# Nanobody design against a predicted transcriptional regulator from Halomicrobium zhouii

Target sequence: MGMDRLADQVEKERRDVAIFRAVIEHGPIDIASLAAETDLPEHKVRQSVRMLENDGVVEPSQQGTVPPADVEDQVAAINEGVDHLVDRVEELRSVFSEDVQD

Starting nanobody, numbered sequentially along the chain: QVQLQESGGGLVQPGGSLRLSCAASGSTVSTNMVGWYRQAPGKQREPVAISNVDDRTNYAEPVKGRFTISRDNAQNKVYLQMNSLKPEDTAVYYCWLLRISTLRISWGQGTQVTVSS

Predicted complex (target, then binder):
């Protein structure tokens, strides 16, 4: 059943959002400092930062990771993705509730 | 509940200067990321400037060296100083505030800047 995959996806998004928030608040910031700020292992932080950089959600610099110039667009996209995930979870709950009640 | 009100727009000649102001209520400028974007008629909106919590700034390439974002935390305001204005800078300018705790963004109503002879 795909419930473990959904939970894994939510956990991944939680880590990515936590790292993005730390970059907004403390950038420029390096991997070790991000790990300390988010209480995450450095290898998880490095993986997340690499993905966020590839997606244009954060940017590298000589002094560490920084927010991009179009950060408001990136925030809007993150919120849309979170809202979409919430909707999918509610749809799934509704399907089970209808089956049980009938 | 966050409200943003821009002012300071107007008509200015090429080479001139304007200072835009954005008054925030319902949230604090000092603890949040703030910025400006603009939209010209018939064009997609584009980023202009951002300032994060520790006053670190980033600018879009067309405005680097000409525009300066700043904040007055005591008055809860954000500014955009625009120098060496060009006709290409003609647009509606919007301030925005990103609430870090919720990752929610609020936009202002916009102020028109027109650069023409």
């Amino acid at each position: 059943m795909g419930m473990d995959r959904l939970a894994d996806q939510v956990e991944k998004e939680r880590r990515d959002v936590a790292i993005f928030r730390a970059v907004i608040e403390h950038g420029p910031i390096d991997i070790a400092s991000l790990a300390a700020e988010t209480d995450l292992p450095e290898h998880k932080v490095r993986q997340s930062v690499r993905m966020l950089e590839n997606d244009g959600v954060v940017e590298p610099s000589q002094q560490g990771t920084v927010p991009p110039a179009d950060v408001e667009d990136q925030v809007a996209a993150i919120n849309e993705g979170v809202d979409h995930l919430v909707d999918r979870v509610e749809e799934l709950r509704s399907v089970f509730s209808e089956d049980v009640q009938d | 509940q966050v409200q943003l009100q821009e002012s300071g727009g107007g008509l200015v000649q090429p080479g001139g200067s304007l200072r835009l102001s954005c008054a925030a209520s319902g949230s604090t400028v000092s603890t949040n990321m703030v910025g400006w974007y603009r939209q010209a008629p018939g064009k997609q909106r584009e980023p202009v400037a951002i300032s994060n919590v520790d006053d670190r700034t980033n600018y879009a390439e067309p405005v680097k060296g000409r525009f300066t974002i700043s904040r007055d935390n005591a008055q809860n305001k954000v500014y955009l100083q625009m120098n060496s204005l060009k006709p290409e800078d003609t647009a509606v300018y919007y301030c925005w505030l990103l609430r870090i705790s919720t990752l929610r963004i609020s936009w202002g109503q916009g102020t028109q800047v027109t650069v023409s002879s």

All structures and binding outcomes here come from computation, and none is measured.

## 1. N52->Q and L103->Y

If the binder undergoes N52->Q and L103->Y, its complex with the target is predicted to form less readily. In the starting design, N52 in CDR2 hydrogen-bonds to the backbone of target G27, and the backbone of L103 in CDR3 bonds to target N79. The mutant has no reliable pose. The longer glutamine may overshoot its partner, but the substitutions cannot be judged separately.

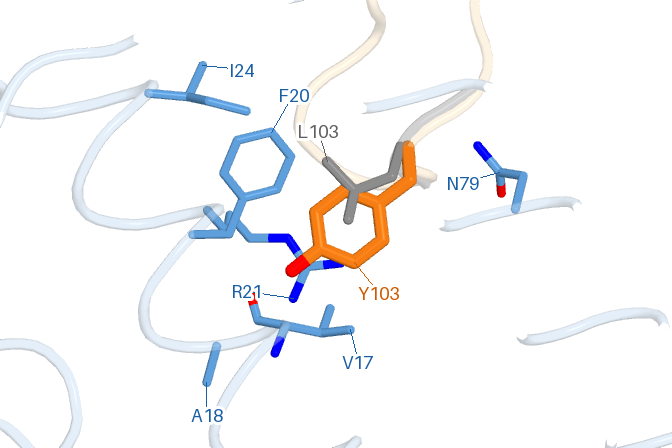
L103->Y laid onto the earlier pose near target F20, R21, I24 and N79, with the old side chain gray, the new one orange and target residues blue. Dashes in these pictures mark polar contacts in a single prediction; a bond that most other predictions lack is treated as absent in the text.

## 2. I50->L

Introducing I50->L into CDR2 leaves predicted affinity about the same. Isoleucine rests against target V71, while leucine only grazes A69 and V71. The exact branching of this hydrophobic side chain seems to matter little, and I50 stays.

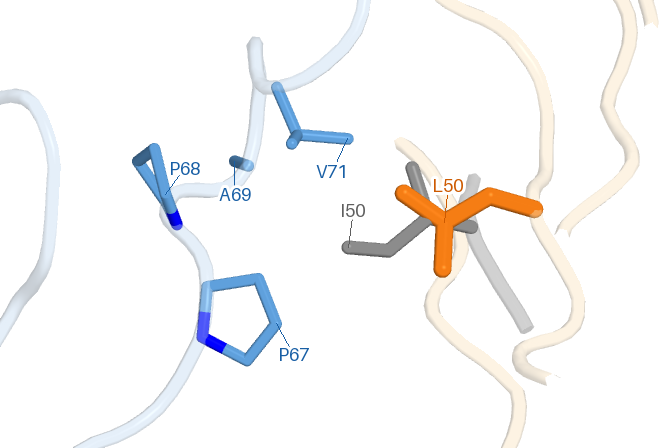
I50->L beside target P67, A69 and V71.

## 3. R56->W and L103->Y

Should R56->W and L103->Y be made, recognition of the target is expected to improve greatly. In CDR2, R56 reaches only target P28, whereas tryptophan covers P28, V66 and P67, a nonpolar loop surface suited to a broad ring. Binder Y103 lies against target R21 and I24 and hydrogen-bonds to E25 and the R21 backbone.

Binder I50 and N58 also gain contact with target P67, while binder I100 loses I24. The substitutions share the credit, and both are carried forward.

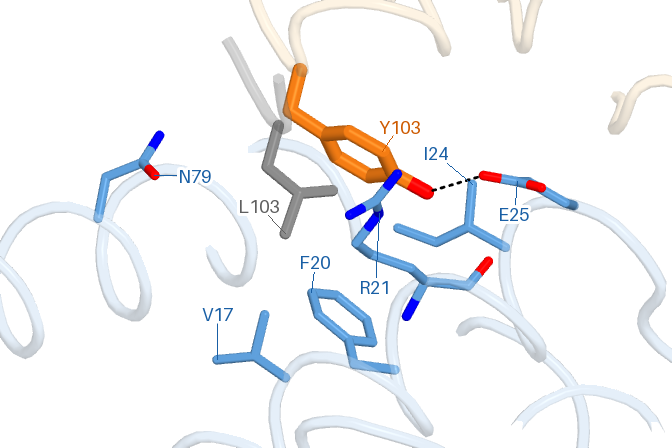
L103->Y among target R21, I24, E25 and N79.

## 4. Y103->K

The Y103->K mutant, modelled with the target, is seemingly a much weaker binder than the best design so far. No dependable pose emerges. Lysine lacks the ring that lies on target R21 and I24, and it would bring a positive charge near R21, which may outweigh any attraction to E25.

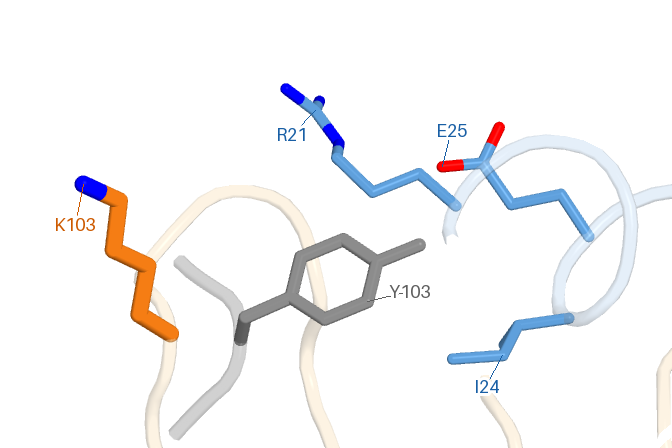
Y103->K laid onto the earlier pose, with target R21, I24 and E25.

## 5. L98->Y

For L98->Y in CDR3, the computed result is a large loss of binding relative to the best design so far. Leucine packs against V75 on a target helix, and the mutant cannot be placed with confidence. A bulkier ring with a polar tip probably fits this hydrophobic spot poorly.

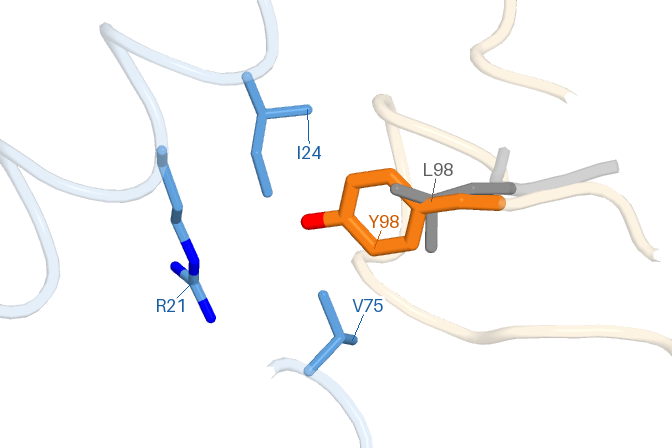
L98->Y near target R21, I24 and V75.

## 6. W56->R and R99->L

W56->R with R99->L appears in the prediction to impair binding. Arginine at binder position 56 keeps target P28 but gives up V66 and P67. Position 99 in CDR3 makes no lasting target contact with either side chain. Losing the tryptophan is therefore the likelier cause, although an indirect effect of L99 remains possible.

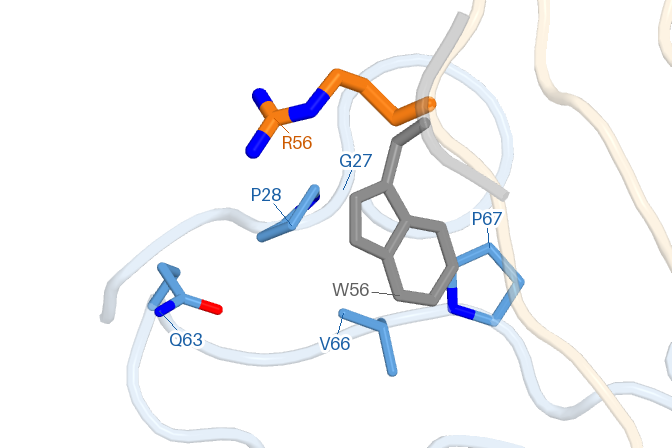
W56->R beside target P28, V66 and P67.

## 7. V53->P and I105->S

If the binder undergoes V53->P and I105->S, the complex is predicted to form more readily. In CDR2, valine just brushes target E25, and proline brushes I24 and E25, perhaps also stiffening the loop. In CDR3, I105 packs against target E72 and V75. Serine gives up V75 but adds a hydrogen bond to E72, a natural partner for a hydroxyl.

Binder framework residue Y37 also gains packing and hydrogen bonds with target D73. Neither substitution is isolated, and both join the best design so far.

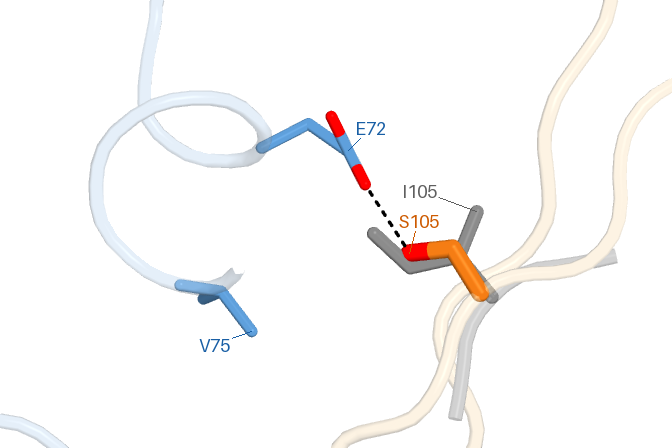
I105->S beside target E72 and V75.

## 8. D54->W and S105->R

Introducing D54->W and S105->R sharply decreases predicted affinity. D54 in CDR2 hardly reaches target E25 and H26, while tryptophan packs on E25. Binder R105 trades serine's hydrogen bond for a salt bridge to target E72 and also touches A76.

These look like local gains, but binder N52 and L98 lose contacts with target I24, and binder Y103 loses its bond to the R21 backbone. One or both larger side chains may shift the binder off that helix.

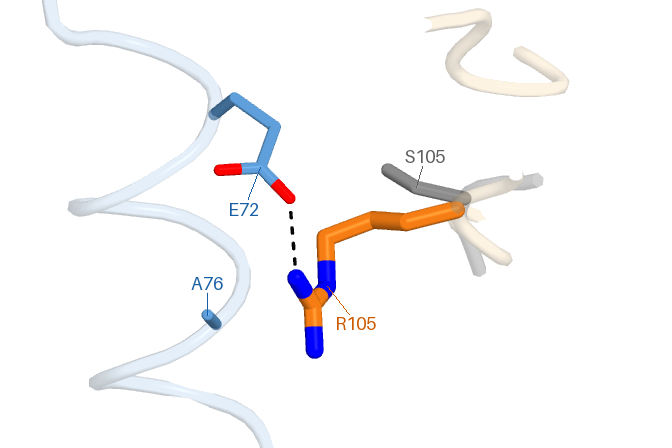
S105->R beside target E72 and A76.

## 9. W96->Y

Should W96->Y be made in CDR3, recognition is expected to deteriorate severely. Tryptophan rests on target V71 and E72, and the tyrosine mutant yields no trustworthy pose. Being aromatic is apparently insufficient here, and the size and shape of the indole may be what fits.

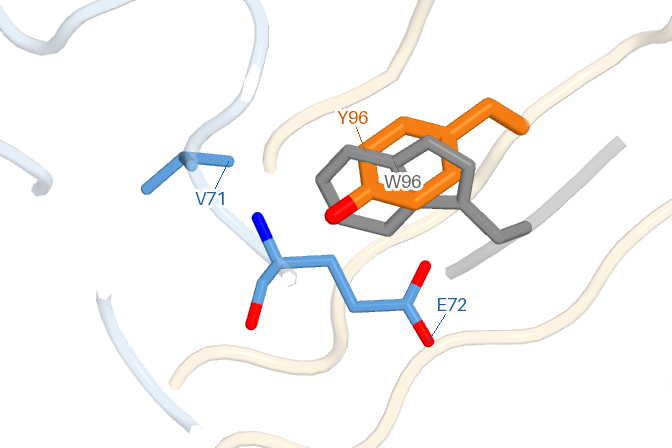
W96->Y beside target V71 and E72.

## 10. D54->E

The D54->E mutant, modelled in the complex, is seemingly no different as a binder. The longer acid packs against target H26, where aspartate only skims E25 and H26. This small addition at the interface edge brings no clear benefit, so D54 stays.

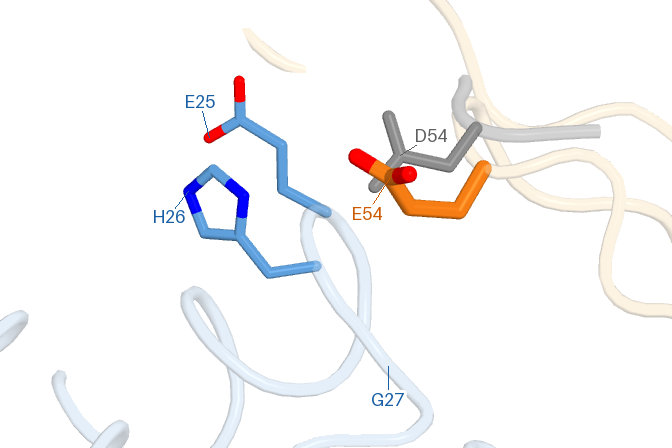
D54->E near target E25, H26 and G27.

## 11. Y103->E

For Y103->E, computed binding falls far below that of the best design so far, and the pose is uncertain. Binder Y103 packs on target R21 and I24 and hydrogen-bonds to R21, E25 and, through its own backbone, N79. Glutamate could in principle pair with R21, but it would put a charge on a partly hydrophobic surface near the acidic E25.

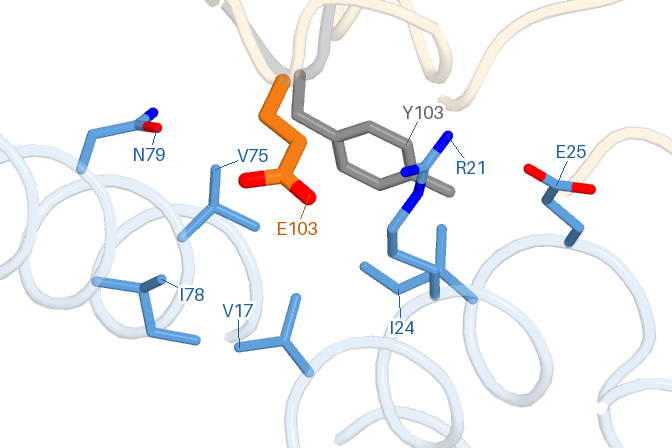
Y103->E laid onto the earlier pose, with target R21, I24, E25 and V75.

## 12. Y103->K

Y103->K, now in the design carrying P53 and S105, appears in the prediction to impair binding severely. Again no reliable pose replaces the tyrosine's contacts with target R21, I24 and E25. Since both charges fare badly, the site probably needs an uncharged side chain with substantial nonpolar surface.

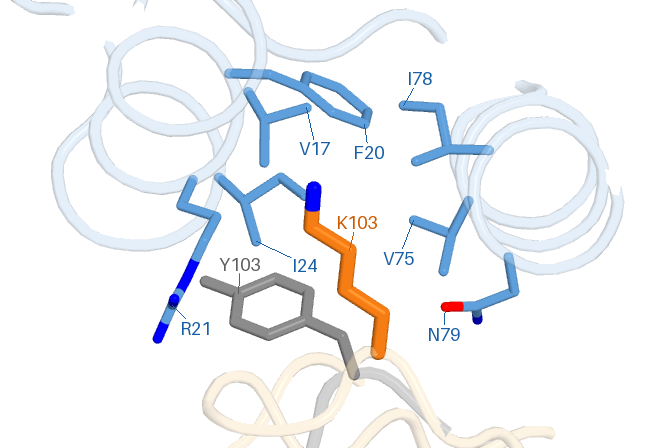
Y103->K laid onto the earlier pose, with target F20, R21, I24 and V75.

## 13. N58->M

If the binder undergoes N58->M, the complex is predicted to form far less readily. This CDR2 asparagine hydrogen-bonds to target E59 and the backbone of P67. Methionine cannot reproduce those amide bonds, which may explain why the mutant finds no settled pose.

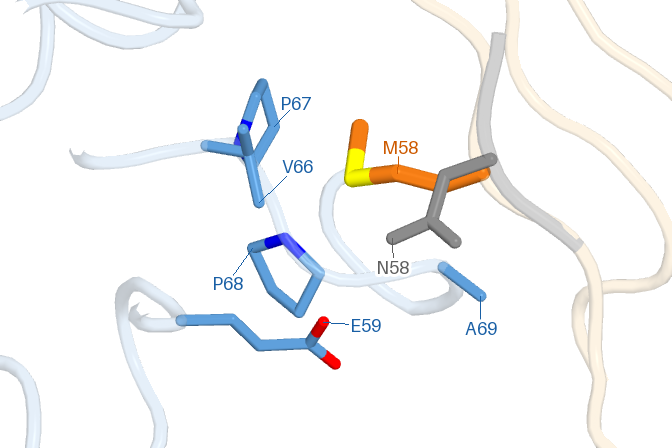
N58->M laid onto the earlier pose, with target E59, V66 and P67.

## 14. W56->I and Y103->L

Introducing W56->I and Y103->L greatly decreases predicted affinity. Binder I56 retains target P28 but loses V66 and P67. Binder L103 gives up the tyrosine's hydrogen bonds to target R21 and E25, packs on F20, R21 and V75, and keeps the backbone bond to N79.

Elsewhere, binder D54 and I100 gain contacts, while Y37 loses target D73. Since leucine finds reasonable packing, the reduced coverage at position 56 is the more plausible cause, though the pair cannot prove it.

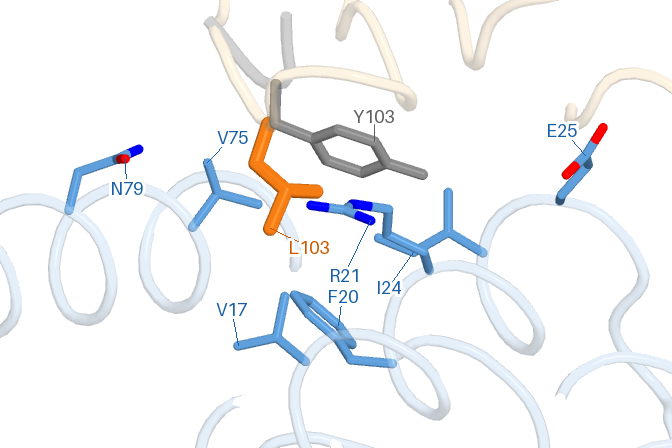
Y103->L among target F20, R21, E25 and V75.

## 15. Y103->I

Should Y103->I be made, with W56 retained, recognition is expected to improve. Isoleucine packs on target F20, R21 and V75 and preserves the backbone bond to N79. Hydrophobic fit between these helices apparently more than replaces the tyrosine's polar bonds.

Binder Y37 moves from target D73 to hydrogen bonds with D70 and the E72 backbone, and binder D54 bonds to H26. Leucine contacts the same residues as isoleucine, which adds to the suspicion of W56->I in the previous mutant. I103 is carried forward.

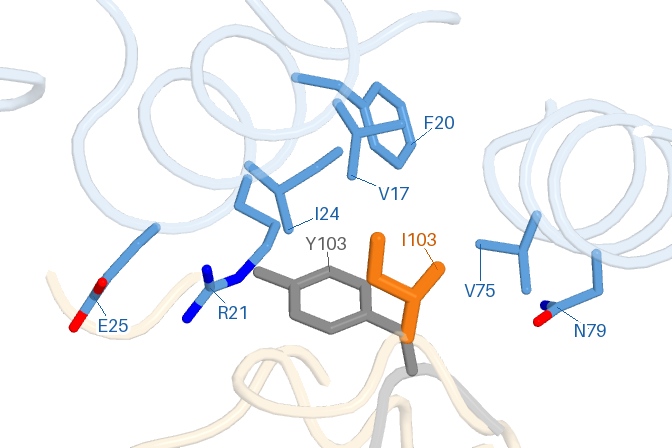
Y103->I among target F20, R21, V75 and N79.

## 16. W96->N and S105->R

The mutant with W96->N and S105->R, modelled with the target, is seemingly a far weaker binder. Binder W96 packs on target V71 and E72 and hydrogen-bonds to E72, whereas asparagine keeps only the E72 packing. Binder R105 contacts A76 and E72, bonding to the latter's backbone.

Binder P47, I50 and L98 gain packing, but Y37, D54 and R104 lose hydrogen bonds. Removing the indole could account for the decline, although R105 has now appeared in two poor mutants, never alone.

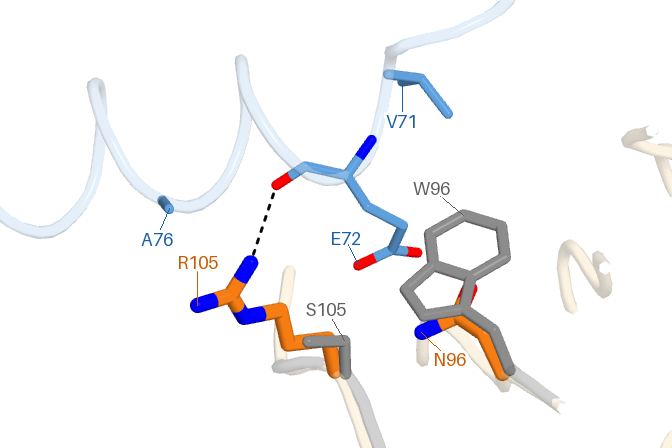
W96->N and S105->R near target V71, E72 and A76.

## 17. W96->Y

For W96->Y in the design carrying I103, the computed result is again a large loss of binding, with no dependable pose. Tyrosine offers a ring and a hydrogen-bond donor, but probably cannot match the geometry with which tryptophan covers target V71 and bonds to E72.

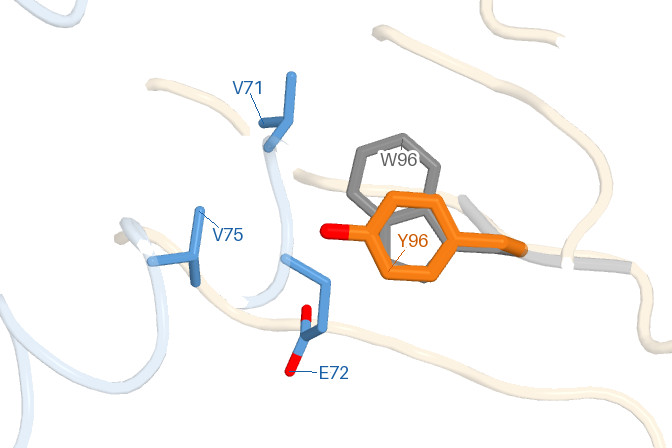
W96->Y laid onto the earlier pose, with target V71, E72 and V75.

## 18. M33->P and R104->K

M33->P with R104->K appears in the prediction to impair binding. M33 in CDR1 spans target I24, P67 and V71, while the short proline reaches only I24. R104 in CDR3 hydrogen-bonds to target N79, and lysine holds no stable contact. Either loss could contribute.

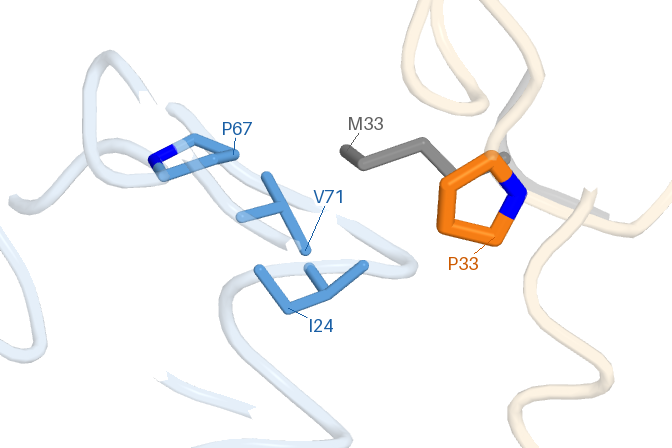
M33->P near target I24, P67 and V71.

## 19. W56->M

If the binder undergoes W56->M, the complex is predicted to form far less readily. Methionine touches target G27, P28 and P67 but misses V66. Binder P47, I50 and N58 gain contacts, while M33 loses target V71 and Y37 its bond to D70. This single substitution shows that the tryptophan matters in the model, probably because a flexible chain cannot replace its flat surface.

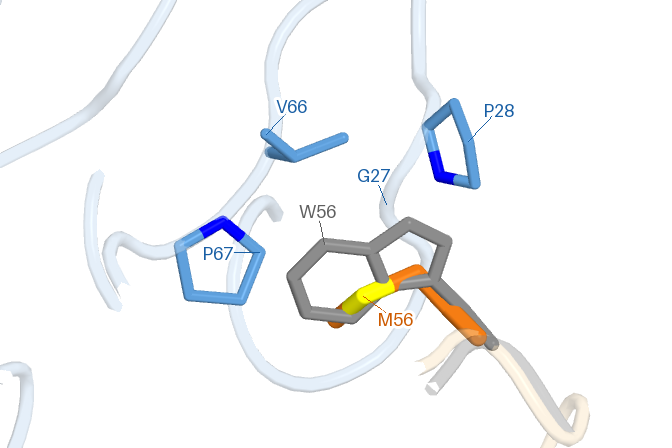
W56->M beside target G27, P28, V66 and P67.

## The final design and what the target favors

The best design overall is mutant 15, carrying V53->P, R56->W, L103->I and I105->S. It is predicted to bind far better than the starting nanobody, with a confidently modelled interface.

Final sequence: QVQLQESGGGLVQPGGSLRLSCAASGSTVSTNMVGWYRQAPGKQREPVAISNPDDWTNYAEPVKGRFTISRDNAQNKVYLQMNSLKPEDTAVYYCWLLRISTIRSSWGQGTQVTVSS

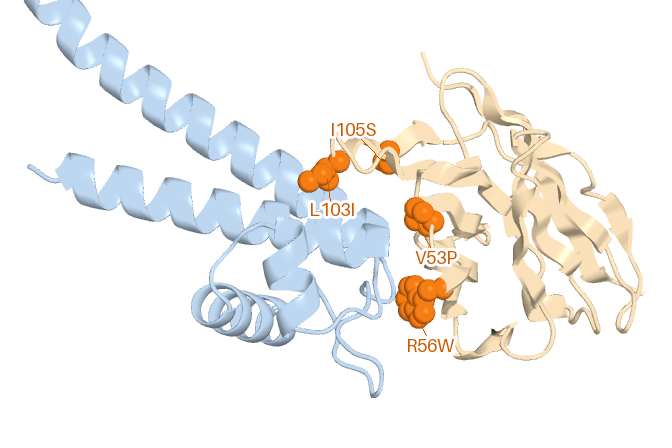
The final complex, with the target pale blue, the binder pale orange and side chains that differ from the start as orange spheres.

The predictions favor tryptophan at two binder positions: 56, over target P28, V66 and P67, and 96, against V71 and E72. Between these anchors, M33 spans target I24, P67 and V71. The target's helical surface suits aliphatic side chains, with binder L98 on V75, I100 on R21, I24 and E25, and I103 on F20, R21 and V75. At 103, tyrosine is workable but isoleucine is preferred.

Polar contacts complete the modelled interface. Binder N52 bonds to the backbone of target I24 and G27, Y37 to D70, R104 to N79 and S105 to E72. Binder N58 is also worth keeping, although its bonds are not seen in every model. P53 and S105 are supported only as a pair, and conservative changes at 50 and 54 make little difference.

The predictions argue against replacing either tryptophan, charging position 103, putting tyrosine at 98 or putting methionine at 58. Arginine at 105 deserves caution, since even a new salt bridge to target E72 can accompany weaker predicted binding when contacts elsewhere are lost.